# Designing a minibinder against a chorismate lyase

The surface this binder covers is made of strands from near the two ends of the target chain, along with neighbouring loops and a short stretch of helix. It presents aromatic and aliphatic side chains, with polar and charged groups among them. The target is a chorismate lyase from Rhodogorgonaceae, and the binder is a helical miniprotein of 63 residues.

Target sequence: MTLRKHFISFYIINRSNLSKNLHNIPITWRLIIIGQGSFTQNLNSITGEKIYVELVSQKVKINRLNPLTNHTIRRVWIKNKQGNKLAFAESYWNQSDRFFANLTSEQPIGKSLIEFETDFYKEIQQIEYGHSYLLEKAFRTQEPIWSRKYSIWHDSRPIATIREFFSNELIKYLI

Starting binder: MGLLNKKANKILRKIIFKLIDKMDEKLVKEAVEKYSDELKKAGISPEEVKKLLLEQIKEIKKD

The two are predicted to dock like this:
């Protein structure tokens, strides 16, 4: 049973209406959700602490009819040094993509991309607000969870899709 | 549907968690009907909740 099947959103902002609905997102959450750059580096700067990645799973989904469409699905917890879960991330990329060939189990995807010394662009595709039994248990909350989905682009091509789910504890660092 | 007050959110959370193992249209309709009066008292339309959850089922089935 996947977290996607357990996450039910009751408020959705798509890319096509993002600018019209931006004001509906509380301003502290806008800083987290709309922000460019590496999420884990931004968290490190905000908290003043090292941010840890815990690998949950990394699997290759095989398309036997077209192996060029094989893709990797990676799931991680993003945690502080006390072991508190601050976010959950799902990442999808083409199996043969050179930008992810050296990614280790504890390395954030953003850090791996920085090492290539080239420009990457984040394009937000969807923002959601909803409930998940597993995520709310993991984050120790009964409040709804903000989520964003974005593509990473290089040279006018999408190279990855990331979906992040945020703990409400993140607001405490921004007040 | 936008951001919800705390009372409406608690009711919606209960409905969603009843559907955690199985998302089908009959269970959605039954759950929304069961909590219809509480939803109205919390200021949220049961029909809007039903429509939202049925749309979520369509999205899940496409995948």
């Amino acid at each position: 049973m996947t977290l996607r099947k357990h996450f039910i959103s009751f408020y959705i902002i798509n890319r096509s209406n993002l600018s019209k609905n931006l004001h509906n997102i509380p301003i502290t959450w806008r800083l987290i959700i709309i922000g460019q750059g590496s999420f884990t580096q931004n968290l490190n700067s905000i908290t003043g602490e090292k941010i840890y990645v815990e690998l949950v799973s990394q699997k290759v989904k095989i398309n036997r009819l077209n192996p060029l469409t094989n893709h990797t699905i990676r799931r991680v917890w993003i945690k502080n040094k006390q072991g508190n879960k601050l976010a959950f991330a799902e990442s999808y990329w083409n199996q043969s993509d050179r930008f992810f060939a050296n990614l280790t189990s504890e390395q954030p995807i953003g850090k791996s991309l920085i090492e290539f010394e080239t420009d990457f662009y984040k394009e937000i595709q969807q923002i959601e607000y909803g409930h998940s039994y597993l995520l709310e248990k993991a984050f120790r909350t009964q409040e709804p969870i903000w989520s964003r989905k974005y593509s990473i682009w290089h040279d006018s091509r999408p190279i990855a899709t990331i979906r992040e789910f945020f703990s409400n504890e993140l607001i405490k660092y921004l007040i | 549907m936008g951001l919800l007050n705390k009372k409406a959110n608690k009711i919606l959370r209960k409905i969603i968690f009843k559907l955690i193992d199985k998302m089908d249209e009959k269970l959605v309709k039954e759950a929304v009907e069961k909590y219809s009066d509480e939803l109205k008292k919390a200021g949220i339309s049961p029909e809007e909740v039903k429509k939202l959850l049925l749309e979520q089922i369509k999205e899940i089935k496409k995948d």

Every structure here is computed, and every verdict on binding comes from a predicted score for the interface, not from a measurement. Each variant is built on and compared with the baseline, the best design up to that point. All swaps are in the binder.

## 1. Arg13His

Arg13, in the first helix, packs against target His131 and Gln142 and forms a salt bridge with Glu136. With histidine here, the modelled interface deteriorates sharply. The variant has no reliable bound position, perhaps because a shorter, mostly neutral side chain cannot sustain the salt bridge.

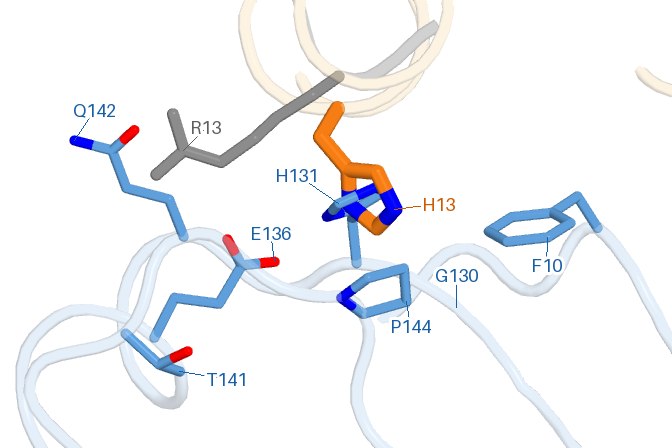
Arg13His near target His131, Glu136 and Gln142, with the old side chain gray, the new one orange and target residues blue. Here and below, any dashes link polar atoms that lie close in one sampled model; the text goes by what most predictions agree on, which may be fewer bonds.

## 2. Arg13Met

The same arginine, paired with target Glu136, now becomes methionine. This variant badly underperforms in silico, and its placement is again uncertain. Methionine is long and flexible but uncharged, which suggests that reach alone is insufficient.

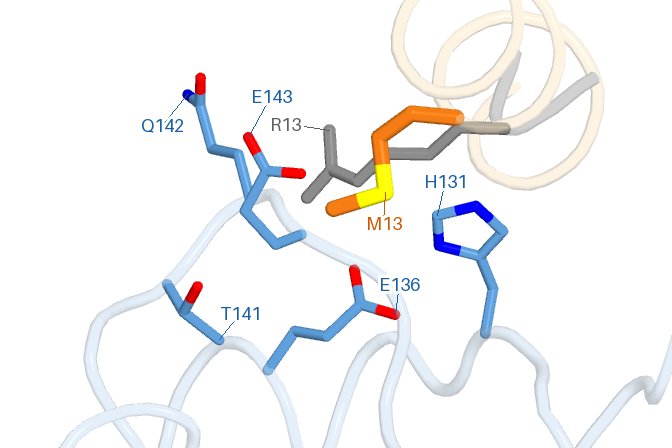
Arg13Met beside target His131, Glu136 and Gln142.

## 3. Asn5Ser and Tyr35His

Neither Asn5, in the opening loop, nor Tyr35, in the second helix, touches the target consistently. The pair is predicted to improve binding and becomes the baseline. The new residues make no lasting contact either, but binder Met23 gains a backbone hydrogen bond to target Met1, and binder Lys61 packs against that same residue. The effect is presumably indirect, and neither swap can be credited alone.

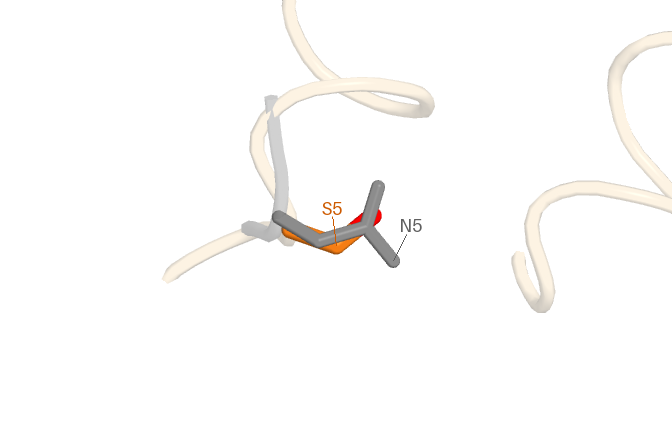
Asn5Ser, with no target residue near enough to draw.

## 4. Arg13Tyr and Asp21Phe

In the new baseline, Arg13 also hydrogen-bonds to the backbone of target Gln142, while loop residue Asp21 forms a salt bridge with target Arg4. The double swap is far inferior by the score and yields no trustworthy docking. Removing both charged partners is a plausible cause, though their shares cannot be separated.

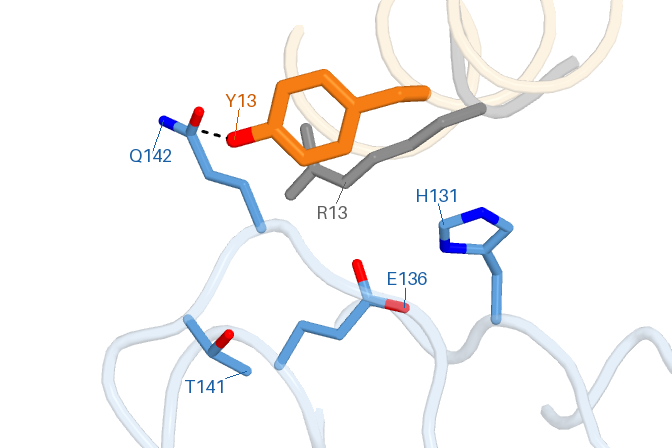
Arg13Tyr near target His131, Glu136 and Gln142.

## 5. Ile16Leu and Leu19Ile

Both sites are in the first helix, where Ile16 rests on target Ile8 and His131 and Leu19 only grazes target Leu3. The variant underperforms in silico. Both new residues pack against target Leu3, and Leu16 keeps the earlier partners, but binder Phe17 loses contact with target Ser132 and Glu136. The altered branching may nudge the helix.

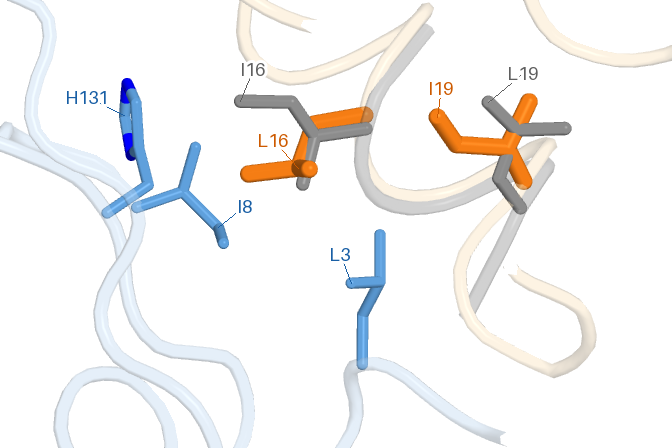
Ile16Leu and Leu19Ile with target Leu3, Ile8 and His131.

## 6. Met23Ile

Loop residue Met23 packs against target Leu3 and bonds, backbone to backbone, with target Met1. The modelled interface improves, and this swap is carried forward. Ile23 keeps those interactions and adds packing against target Met1. A stiffer, β-branched side chain may suit the extended backbone that such pairing needs.

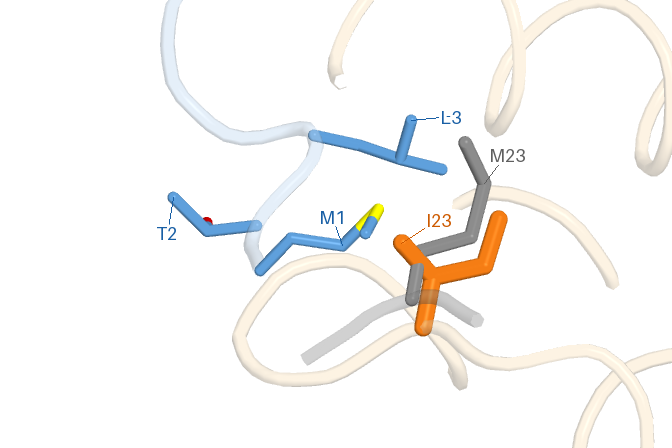
Met23Ile against target Met1, Thr2 and Leu3.

## 7. Leu12Tyr and Ile20Val

Leu12, in the first helix, touches target Phe10. Loop residue Ile20 contacts target Leu3, Arg4 and Tyr133, with a backbone hydrogen bond to that leucine. Together the swaps are predicted to impair binding severely. Yet Val20 keeps the same partners, and Tyr12 adds packing on target His131 and a hydrogen bond to the Ser9 backbone. The contacts do not explain the loss.

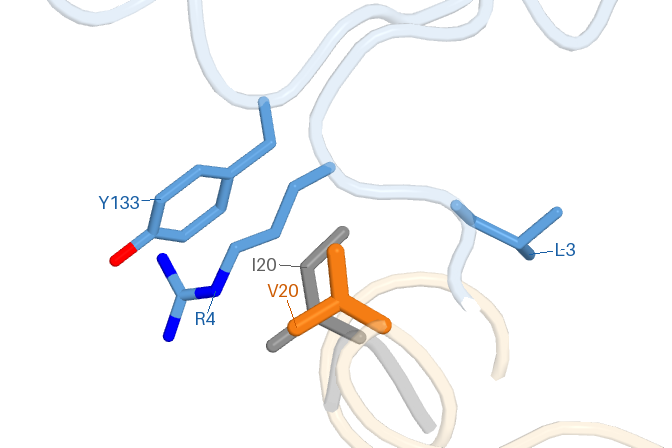
Ile20Val among target Leu3, Arg4 and Tyr133.

## 8. Leu3Lys

Binder Leu3, in the opening loop, sits against target Tyr11, Tyr129 and Trp146. With lysine, the design is far inferior by the score. Lys3 finds no stable partner, and the binder shifts: its Met1 moves onto the tyrosines, while its Arg13 and Ile20 lose hydrogen bonds to the target backbone. The aromatic patch probably prefers a nonpolar occupant.

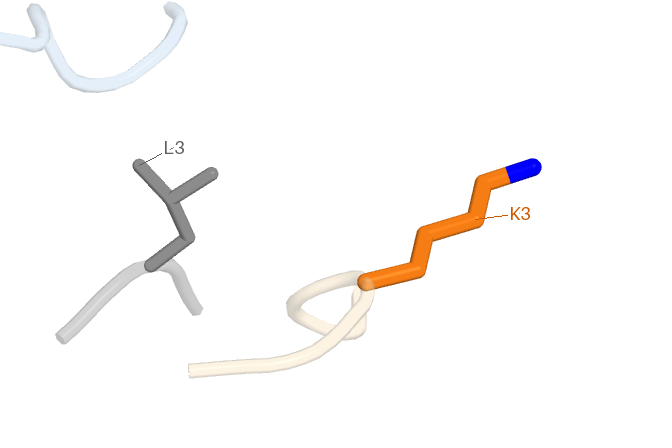
Leu3Lys, with no target residue within drawing distance.

## 9. Leu4Phe

The next residue along, Leu4, packs against target Phe10. Enlarging it makes the modelled interface deteriorate markedly. The binder is repositioned, with Phe4 on target Tyr11, Tyr129 and Trp146, and binder Leu3 on Phe10. The ring seems to take over its neighbour's site at the expense of the overall fit.

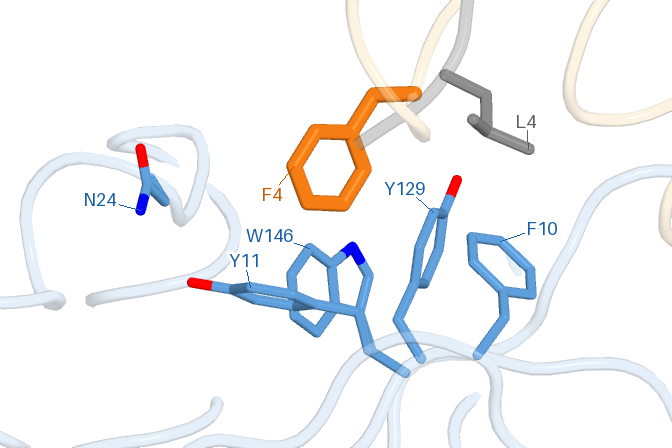
Leu4Phe with target Phe10, Tyr11, Tyr129 and Trp146.

## 10. Gly2Met and Lys61Ile

Gly2 brushes target Phe10 and Tyr11, and Lys61, in the third helix, leans on target Met1. This variant underperforms in silico by a wide margin. The contacts are essentially unchanged and offer no explanation, although losing glycine's backbone freedom could matter.

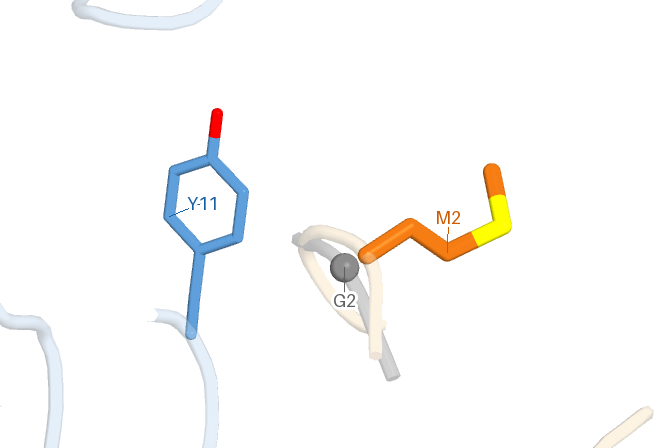
Gly2Met near target Tyr11.

## 11. Leu4Met

Here methionine replaces the leucine that lies against target Phe10. The swap is predicted to impair binding greatly, even though Met4 still touches that ring. As with phenylalanine, hydrophobicity is not enough, so leucine's particular shape may be what counts.

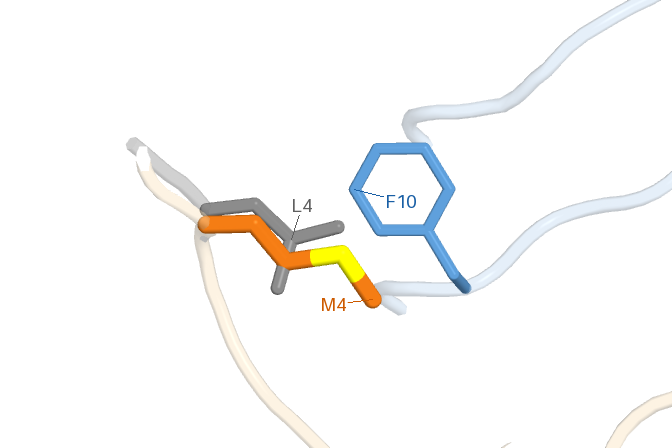
Leu4Met beside target Phe10.

## 12. Gln56Met and Ile60Ala

In the third helix, Gln56 contacts target Ile8, and Ile60 contacts target Met1 and His6. The variant is about level by the score, so the baseline stays. Met56 also reaches target His6, and Ala60 keeps both partners. Either this face is tolerant or the swaps offset each other.

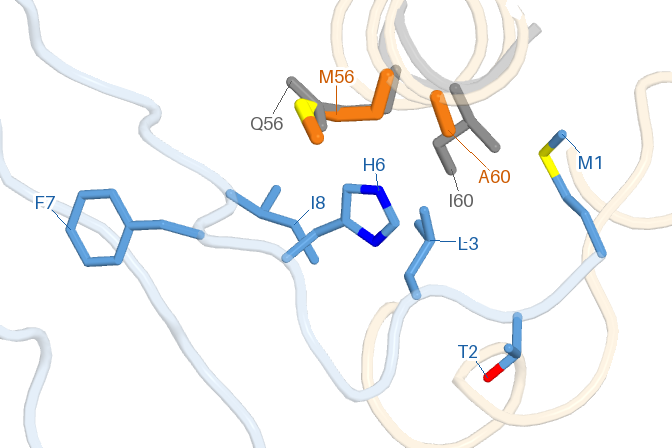
Gln56Met and Ile60Ala near target Met1, His6 and Ile8.

## 13. Ile23Leu and Leu52Ile

Ile23 holds target Met1 and Leu3, while Leu52, in the third helix, spans target Ile8 and Phe10. The modelled interface deteriorates steeply. Leu23 merely skims target Ile8, Ile52 retains only Phe10, and the backbone bonds from binder positions 20 and 23 disappear. Release of the target's N-terminus is a likely cause, though either swap could trigger it.

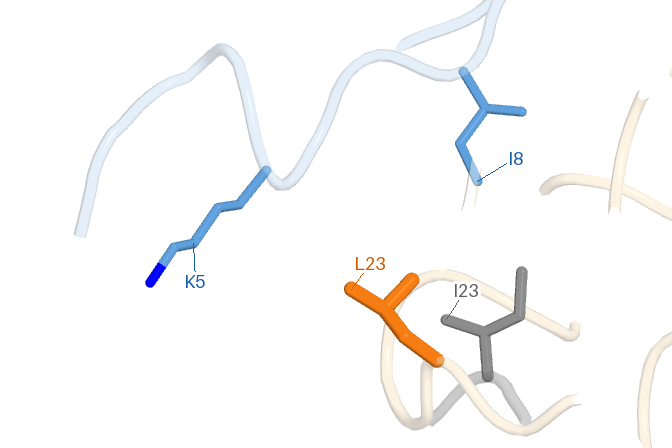
Ile23Leu near target Lys5 and Ile8.

## 14. Arg13Lys

Lysine replaces the arginine that engages target His131, Glu136 and Gln142. The variant is inferior by the score, though less drastically than the earlier ones at this position. Lys13 keeps the salt bridge and the bond to the Gln142 backbone, but trades packing on that glutamine for a further hydrogen bond. Positive charge appears to do much of the work, with arginine's flat guanidinium group fitting better.

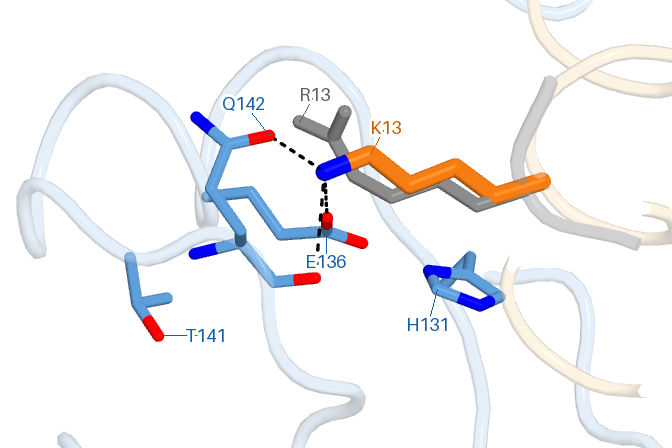
Arg13Lys with target His131, Glu136 and Gln142.

## 15. Ile16Thr

Ile16, which bridges target Ile8 and His131, becomes smaller and more polar. This is predicted to impair binding. Thr16 touches only Ile8, and the opening loop rearranges, with binder Leu4 replacing Leu3 on target Tyr11 and Tyr129. Threonine keeps the β-branch but probably lacks the nonpolar bulk needed.

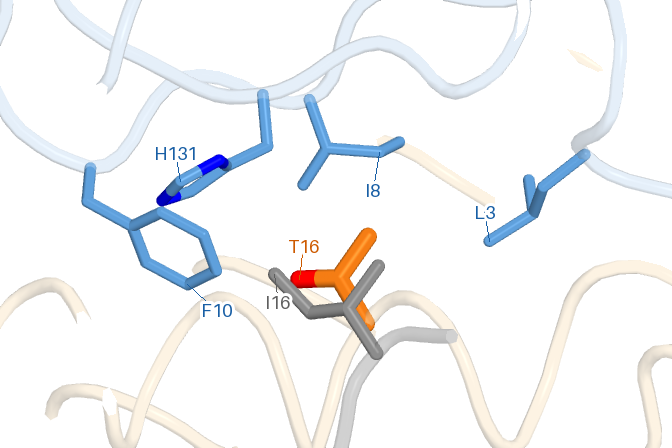
Ile16Thr near target Ile8, Phe10 and His131.

## 16. Leu4Val and Asn9His

Leu4 lies on target Phe10, and Asn9, in the first helix, hydrogen-bonds to target His131 and packs against Pro144. The pair heavily underperforms in silico. Val4 still touches Phe10, and His9 adds contacts with target Phe10 and Glu143, but binder Arg13 loses its bond to the Gln142 backbone. That loss or the smaller residue at position 4 could be responsible.

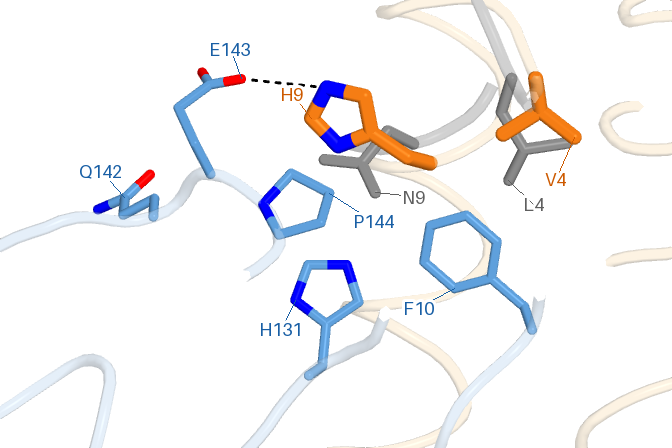
Leu4Val and Asn9His with target Phe10, His131, Glu143 and Pro144.

## What this target wants

The best design is variant 6, carrying Asn5Ser, Met23Ile and Tyr35His. It is far superior to the start by the score, and its interface is predicted with confidence.

Final binder: MGLLSKKANKILRKIIFKLIDKIDEKLVKEAVEKHSDELKKAGISPEEVKKLLLEQIKEIKKD

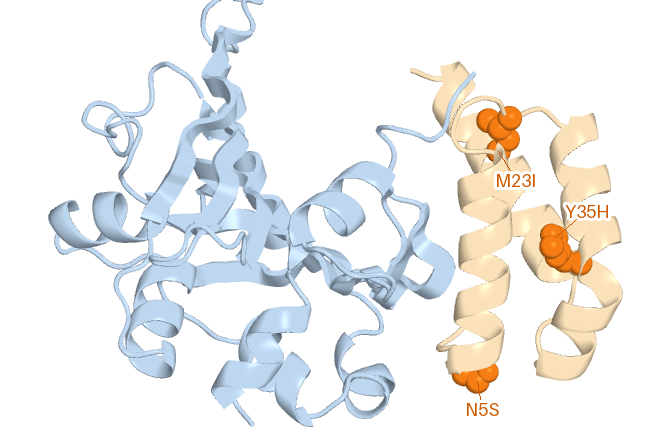
The final complex, with the target pale blue, the binder pale orange and the side chains changed from the start as orange spheres.

The predictions favor arginine at binder position 13, facing target Glu136 and Gln142. They also favor closely fitted aliphatic side chains: Leu3 on the target's Tyr11, Tyr129 and Trp146, Leu4 on Phe10, and Ile16 across Ile8 and His131. Isoleucine is preferred to methionine at position 23, where it joins Ile20 in pairing with the target's N-terminal backbone, beside the salt bridge from Asp21 to target Arg4.

Binder Asn9, Leu12, Ile20, Asp21 and Leu52 are sensible to keep, although they change only in paired swaps. Ser5 and His35 help as a pair, while positions 56 and 60 may offer some freedom.

The models argue against a neutral residue at 13, lysine at 3, a small polar residue at 16 and reshaping Leu4. Additional contacts are no guarantee of better predicted binding, especially when they displace existing ones.